Substitutions in a nanobody against 4a-hydroxytetrahydrobiopterin dehydratase

The target is 4a-hydroxytetrahydrobiopterin dehydratase from Piscirickettsiaceae: MNERWKLKKKPASLEARFEFNDFEKLRAFLDELAEQADLLDHHPNISFGRGHASVIIYSNSEELTEIDYALAKGIDEGFHRVTAYLQGSES

The starting nanobody, numbered sequentially along its chain, is: EVQLVESGGGLVQAGGSLRLFCAASGFTSDLYDAAWLRQAPGKRREWVATIFAEGDTAYADSVKDRFTISRDNAKNTVSLQMNSLKPEDTAIYFCARRIELRRGSGTVRRTYWGQGTQVTVSS

Co-folded model of the target and the binder:
Amino acid sequence: MNERWKLKKKPASLEARFEFNDFEKLRAFLDELAEQADLLDHHPNISFGRGHASVIIYSNSEELTEIDYALAKGIDEGFHRVTAYLQGSES
Amino acid sequence: EVQLVESGGGLVQAGGSLRLFCAASGFTSDLYDAAWLRQAPGKRREWVATIFAEGDTAYADSVKDRFTISRDNAKNTVSLQMNSLKPEDTAIYFCARRIELRRGSGTVRRTYWGQGTQVTVSS
């Protein structure tokens, strides 16, 4: 799990902030996130602004379990694909 | 069009093993995340295992060390090896896959689900 994820208690959750230099990357990231959440049938809370997205994965139980960490990993991979792919095409 | 078909389910005694297969047919790109989920009678669907595009795997605590998810890209299949089966593993098992579709203005990634295969573990 990437170190951007902060473990919280009351309630058990994983929180992360993602930064973007344009809206098209942010939009692509949100699309990646939605499909990853569907794949695991586990859906986070999301807020976003002009160049960032804040994601909170709440545990379905009193403590974080493997599905929470798997969702975080999938979201991180989506972020990497969006930033690496679009950055590569800029050259 | 993409279709996912699960196979390998059936009736097995507790302690036994089964291997599930998820075949994709039609036009597909073959390097994306896949998952197995299951639904027991009267319960919500629960996640079982995921294999990520790079090959890393993740498992629900209830199946860790007993189940193994794998992928054969040449045959465009995903499988789930289930060992040391318990009655609480009884469920309909669904395969899900992320598949990238090409569109004129770009690509769209969509999650597809199979119809499910029944696994019944008797005590």

All structures and binding effects here are computed, not measured, and may be mistaken.

1. What does p.Arg109Leu do in CDR3? Predicted binding stays about the same. The arginine forms a salt bridge with target Glu32 but also sits near the positive charge of target Arg81, whereas leucine simply rests against Arg81. Giving up an attraction and a repulsion together may leave the balance even. The starting sequence remains the working design.

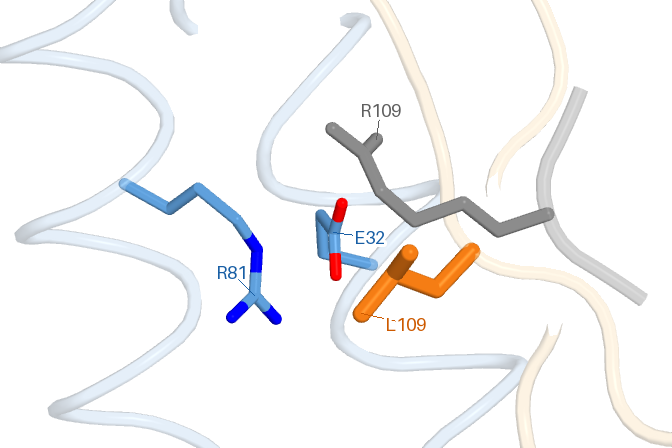
The p.Arg109Leu substitution, with the old side chain in gray, the new one in orange, and target Glu32 and Arg81 in blue. In every panel, a dashed line is a polar contact in that particular model; some don't hold up in repeat predictions, and the text doesn't count them.

2. How does p.Ala96Val fare at the base of CDR3? It is predicted to impair binding severely. Alanine only grazes target Leu39, and with valine the model cannot place the nanobody reliably on the target. There is probably too little room here for a larger side chain, and Ala96 stays.

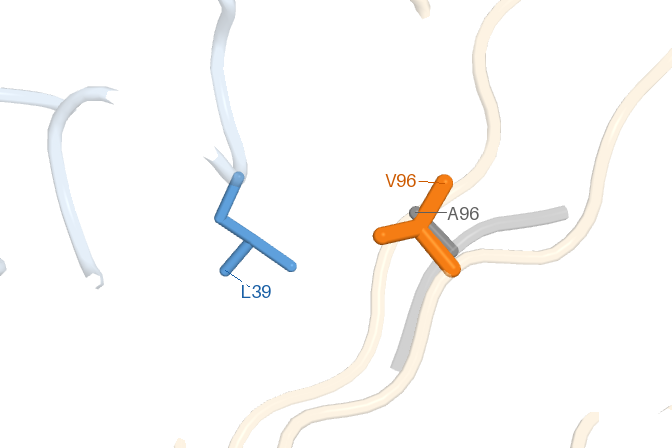
The p.Ala96Val substitution beside target Leu39.

3. What follows from p.Phe52Glu in CDR2? The variant is a far poorer predicted binder and is set aside. The phenylalanine ring lies against target Lys73 and Glu77, while the glutamate version has no dependable bound arrangement. Even charged residues have hydrocarbon stems, and the ring plausibly covers these in a way glutamate cannot.

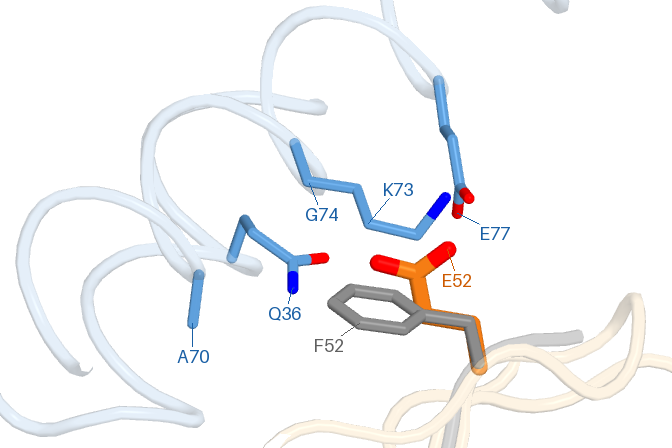
The p.Phe52Glu variant laid onto the earlier design's pose, with target Gln36, Ala70, Lys73, Gly74 and Glu77.

4. And p.Gly106Arg, in the middle of CDR3? This substitution is predicted to improve binding greatly, and it enters the working design. Neither residue holds a lasting contact with the target, although elsewhere binder Asp33 gains a hydrogen bond to target Gln36. Direct contacts do not explain the gain; one possibility is that replacing a flexible glycine steadies the loop.

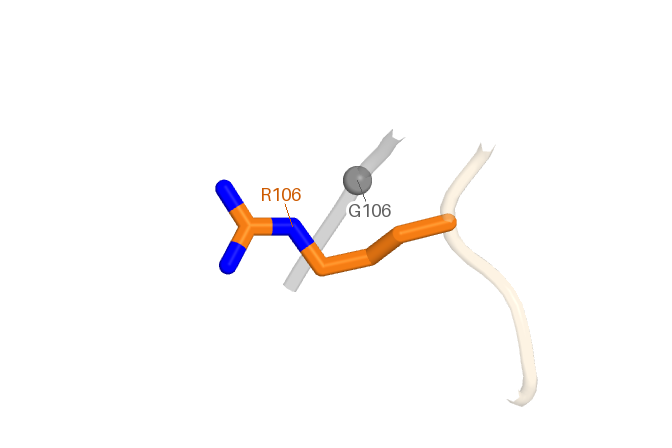
The p.Gly106Arg substitution, with no target residue near enough to draw.

5. Which way does p.Tyr32Leu in CDR1 move things? It gives a better predicted binder. Tyrosine leans on target Arg81, which the smaller leucine hardly reaches. The ring may be an awkward neighbor for that arginine, but the contacts leave the reason open. The working design now carries p.Tyr32Leu + p.Gly106Arg.

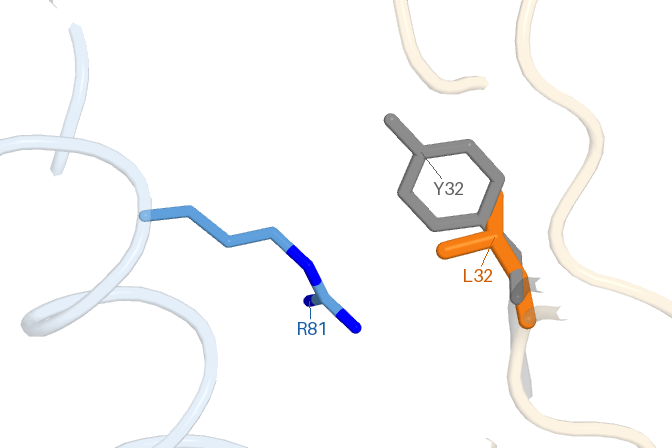
The p.Tyr32Leu substitution beside target Arg81.

6. What happens with p.Phe52Trp in CDR2? By the model, the nanobody is much less likely to bind, so Phe52 stays. In the working design, phenylalanine covers target Ala70 and Lys73, and tryptophan extends to Gly74 as well. Salt bridges appear from binder Asp33 to target Arg81 and from binder Lys64 to target Glu66. However, binder Arg98 loses its hydrogen bond to target Gln36, and binder Thr111 lets go of target Asp38 and the Glu35 backbone. The larger ring seems to shift the fit at CDR3's expense.

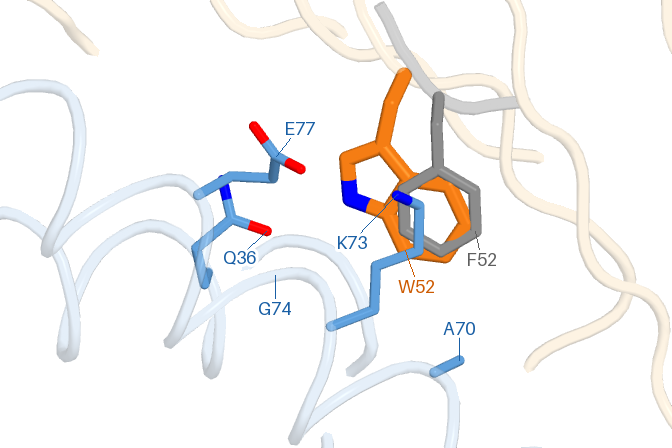
The p.Phe52Trp substitution among target Gln36, Ala70, Lys73, Gly74 and Glu77.

7. What is the effect of p.Thr50Arg, also in CDR2? Predicted binding is badly impaired, and threonine is kept. Where threonine just brushes target Leu40, arginine presses on Leu39 and Leu40 and hydrogen bonds to Gln36 and the Ala70 backbone. Meanwhile binder Arg98 loses its bond to target Gln36, and binder Arg109 its salt bridge to target Glu32. Fitting a long, charged side chain against leucines probably costs more than the new contacts return.

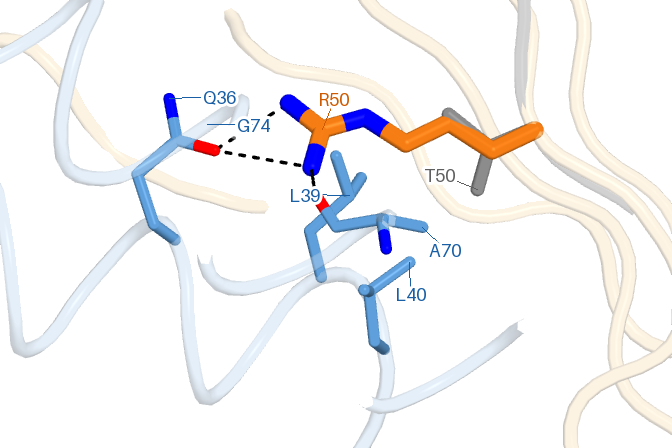
The p.Thr50Arg substitution among target Gln36, Leu39, Leu40, Ala70 and Gly74.

8. How about p.Tyr59Asn at the end of CDR2? The model finds the variant about as likely to bind. Both side chains make only glancing contact with target Glu66, which suggests that the ring contributes little to the interface. The working design keeps its tyrosine.

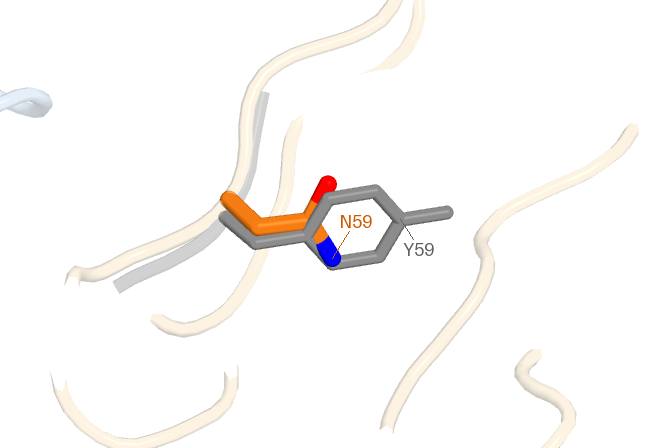
The p.Tyr59Asn substitution, with no target residue close enough to show.

9. Where does p.Arg110Tyr in CDR3 lead? It yields a much poorer predicted binder and is dropped. Arginine skims target Glu35, while tyrosine finds no regular partner. Binder Phe52 and Trp113 gain contact with target Glu77 and Leu39, respectively, but binder Arg98 parts from target Glu35 and Gln36, and the backbone of binder Thr111 loses its hydrogen bond to Glu35. Arg110 may help hold this stretch of loop beside an acidic surface.

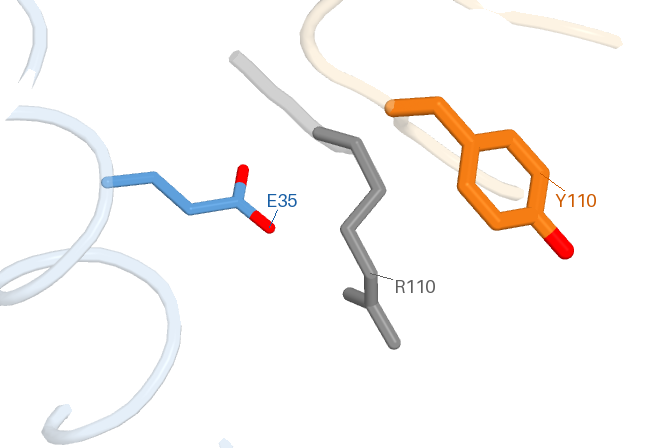
The p.Arg110Tyr substitution beside target Glu35.

10. What does p.Thr50Asn bring to CDR2? It is predicted to impair binding, and Thr50 remains. Asparagine keeps threonine's faint contact with target Leu40 and adds another with Leu39. Binder Phe52 gains contact with target Glu77, while binder Glu54 loses a salt bridge to target Lys73. A polar amide probably suits the leucines less well than compact threonine does.

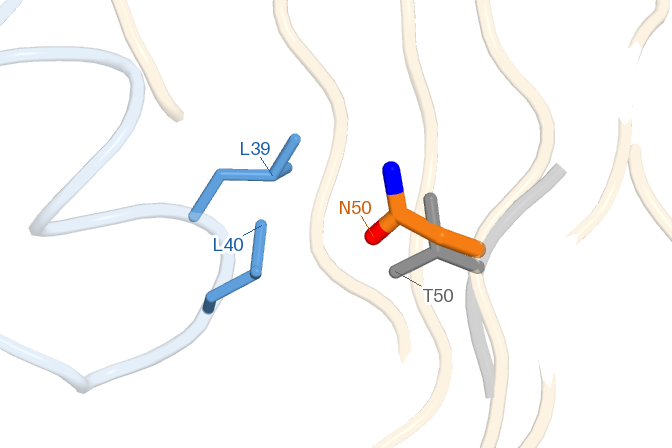
The p.Thr50Asn substitution beside target Leu39 and Leu40.

11. What comes of p.Arg98Leu in CDR3? There is little change in predicted binding, and the working design stands. Arginine forms a salt bridge with target Glu32, hydrogen bonds to Gln36 and lies along Glu35 and Leu39; leucine retains only the Glu35 contact. Relief from repulsion by target Arg81 may offset the losses. This step also suggests that losing the Gln36 bond cannot alone explain the earlier setbacks.

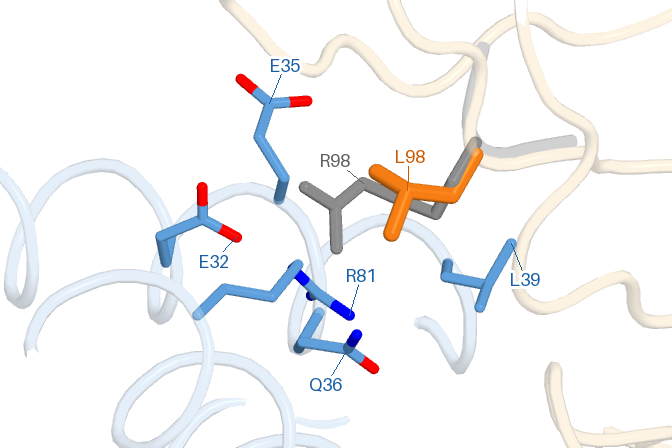
The p.Arg98Leu substitution among target Glu32, Glu35, Gln36, Leu39 and Arg81.

12. How does CDR2 respond to p.Phe52Ile? Binding becomes far less likely, by the model, and the substitution is discarded. Phenylalanine's seat on target Ala70 and Lys73 gives way to a complex too uncertain to interpret. Since isoleucine is also hydrophobic, the position appears to need a flat ring of a particular size.

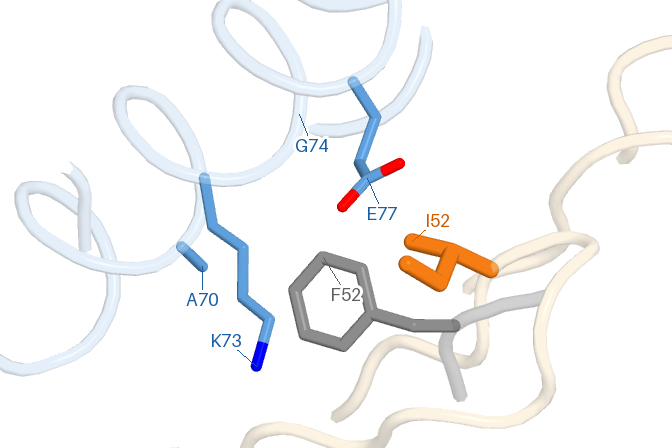
The p.Phe52Ile substitution with target Ala70, Lys73, Gly74 and Glu77.

13. What about p.Ser105Val in CDR3? The result is a comparable predicted binder, so serine stays. Neither side chain settles against the target, and exchanging a hydroxyl for a branched hydrocarbon presumably offers nothing without a surface to cover.

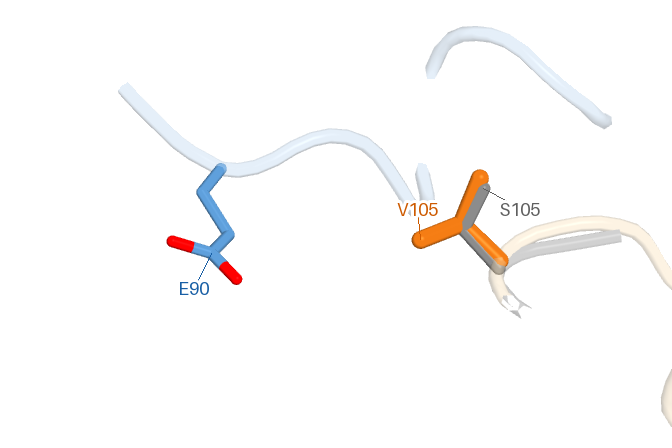
The p.Ser105Val substitution with target Glu90.

14. How does p.Asp33Ile play out in CDR1? This one is a poorer predicted binder and is not retained. Aspartate hydrogen bonds to target Gln36, despite the nearby negative charge of Glu77, while isoleucine rests on Leu39. Binder Leu32, Leu37 and Tyr59 gain contacts, but binder Trp47 leaves target Ala70, and binder Arg98 leaves target Gln36 and Leu39. The aspartate's hydrogen bond may help align the wider interface.

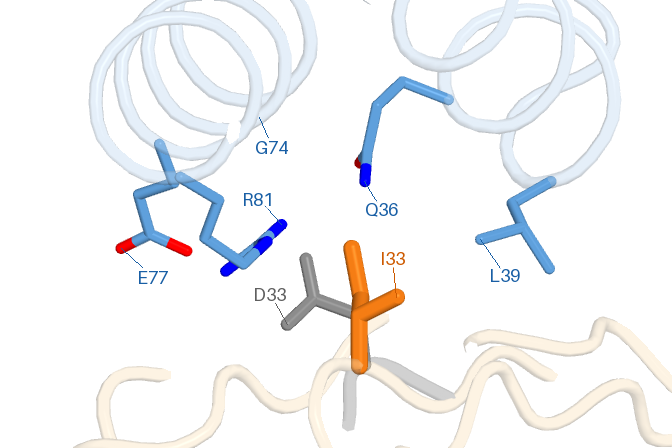
The p.Asp33Ile substitution among target Gln36, Leu39, Gly74, Glu77 and Arg81.

15. What does the model make of p.Asp56Arg in CDR2? It predicts sharply impaired binding, so Asp56 stays. Aspartate lies against target Lys73 and forms a salt bridge with it. Arginine still touches the lysine, but attraction becomes repulsion, the likeliest cause of the drop. Farther away, binder Arg98 loses its bond to target Gln36, and binder Thr111 its contact with target Asp38.

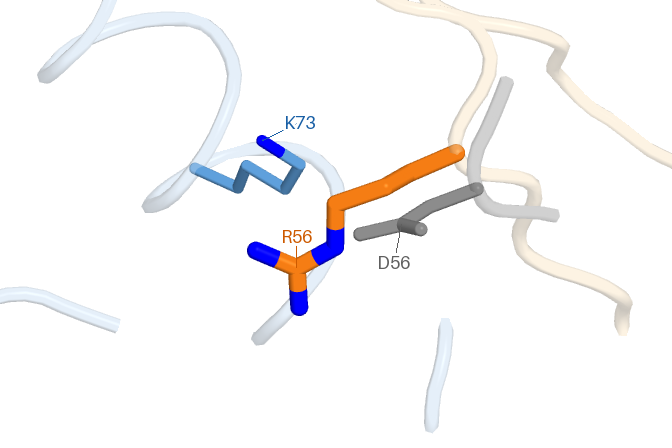
The p.Asp56Arg substitution beside target Lys73.

16. What happens when CDR3 takes p.Arg106Ser? Predicted binding holds roughly level, and arginine remains in the working design. Serine, like arginine, has no persistent partner on the target. The gain at step 4 therefore probably owes more to removing glycine than to adding positive charge.

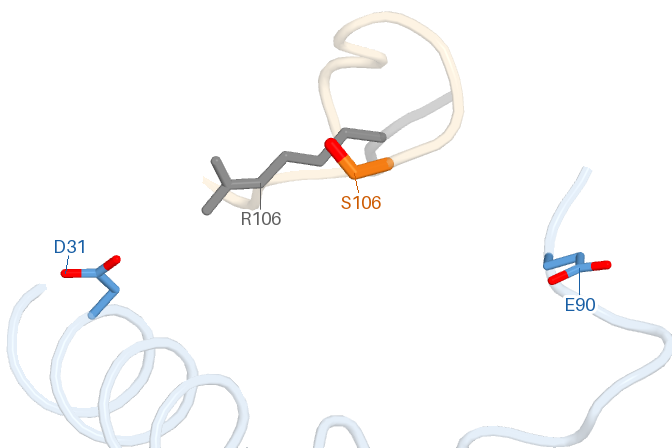
The p.Arg106Ser substitution with target Asp31 and Glu90.

17. And p.Ser105Asn, next door? By the model, this variant is about equally likely to bind, and it is not carried forward. Asparagine engages the target no more steadily than serine. Together with the valine result, this points to a tolerant position outside the interface.

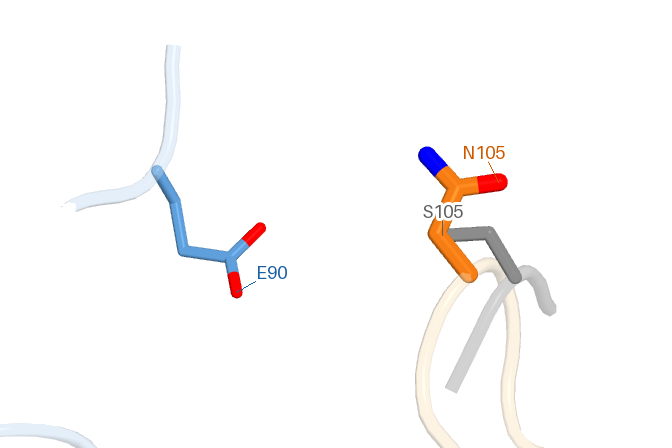
The p.Ser105Asn substitution with target Glu90.

18. How does p.Ala53Trp turn out in CDR2? A far poorer predicted binder results, and alanine is kept. Alanine scarcely meets target Arg81, while tryptophan settles on target Glu77, as does binder Phe52. Lost are the salt bridge from binder Glu54 to target Lys73, the bond from binder Arg98 to target Gln36, and binder Arg109's packing against target Arg81. The added bulk may tilt the nanobody.

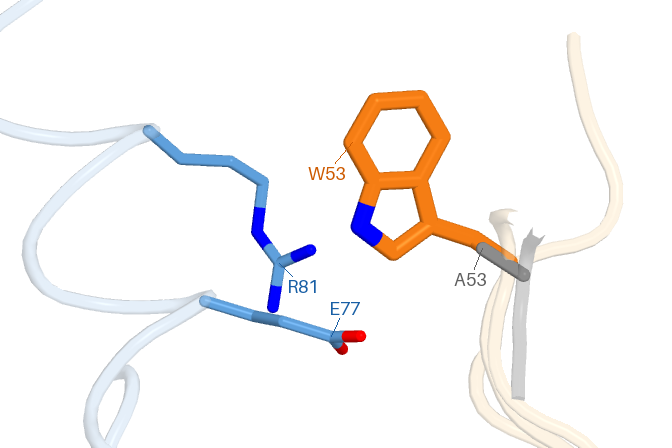
The p.Ala53Trp substitution beside target Glu77 and Arg81.

19. What does p.Ala96Met do at the base of CDR3? It is predicted to impair binding greatly and is left out. Methionine turns alanine's light touch on target Leu39 into full contact, and binder Lys64 gains a salt bridge with target Glu66. Yet binder Arg98 comes away from target Gln36 and Leu39, and binder Arg109 no longer rests on target Arg81. As with valine, crowding is the likely explanation.

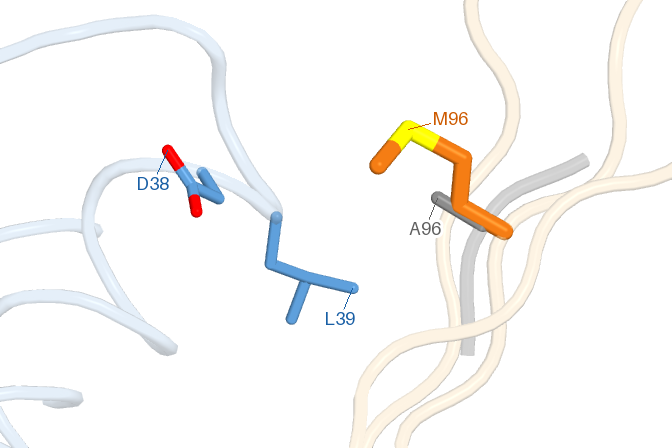
The p.Ala96Met substitution beside target Asp38 and Leu39.

The best design overall is p.Tyr32Leu + p.Gly106Arg, a far better predicted binder than the start, with a confidently modelled interface: EVQLVESGGGLVQAGGSLRLFCAASGFTSDLLDAAWLRQAPGKRREWVATIFAEGDTAYADSVKDRFTISRDNAKNTVSLQMNSLKPEDTAIYFCARRIELRRGSRTVRRTYWGQGTQVTVSS

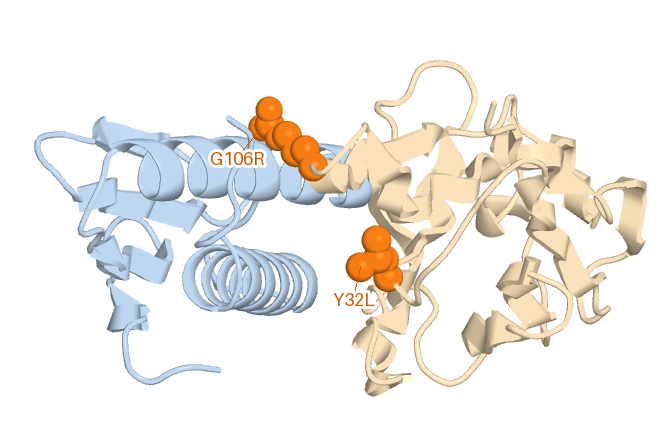
The whole final complex, with the target in pale blue, the binder in pale orange and the side chains of p.Tyr32Leu + p.Gly106Arg as orange spheres.

What, then, does this target want from a binder? The predictions favor close hydrophobic packing on its helices, bordered by polar partners. Binder Trp47 covers target Leu40, Glu66, Ile67 and Ala70, binder Ala35 meets target Leu39, and binder Thr111 hydrogen bonds with target Glu35. Binder Trp113 and Arg45 pair with target Asp38 and Asp41, respectively. These roles rest on the modelled structure alone, since none of those positions is varied.

Among the binder positions tested, the predictions favor phenylalanine at 52, an acidic residue at 56 facing target Lys73, aspartate at 33 for target Gln36, and arginine over tyrosine at 110. They prefer small side chains at 50, 53 and 96, leucine over tyrosine at 32, and arginine or serine over glycine at 106. Positions 59, 98, 105 and 109 tolerate the single substitutions tried. What the predictions disfavor is reversing the charge opposite target Lys73, replacing the ring at 52, and adding bulk at the compact positions, where new local contacts tend to come with losses elsewhere.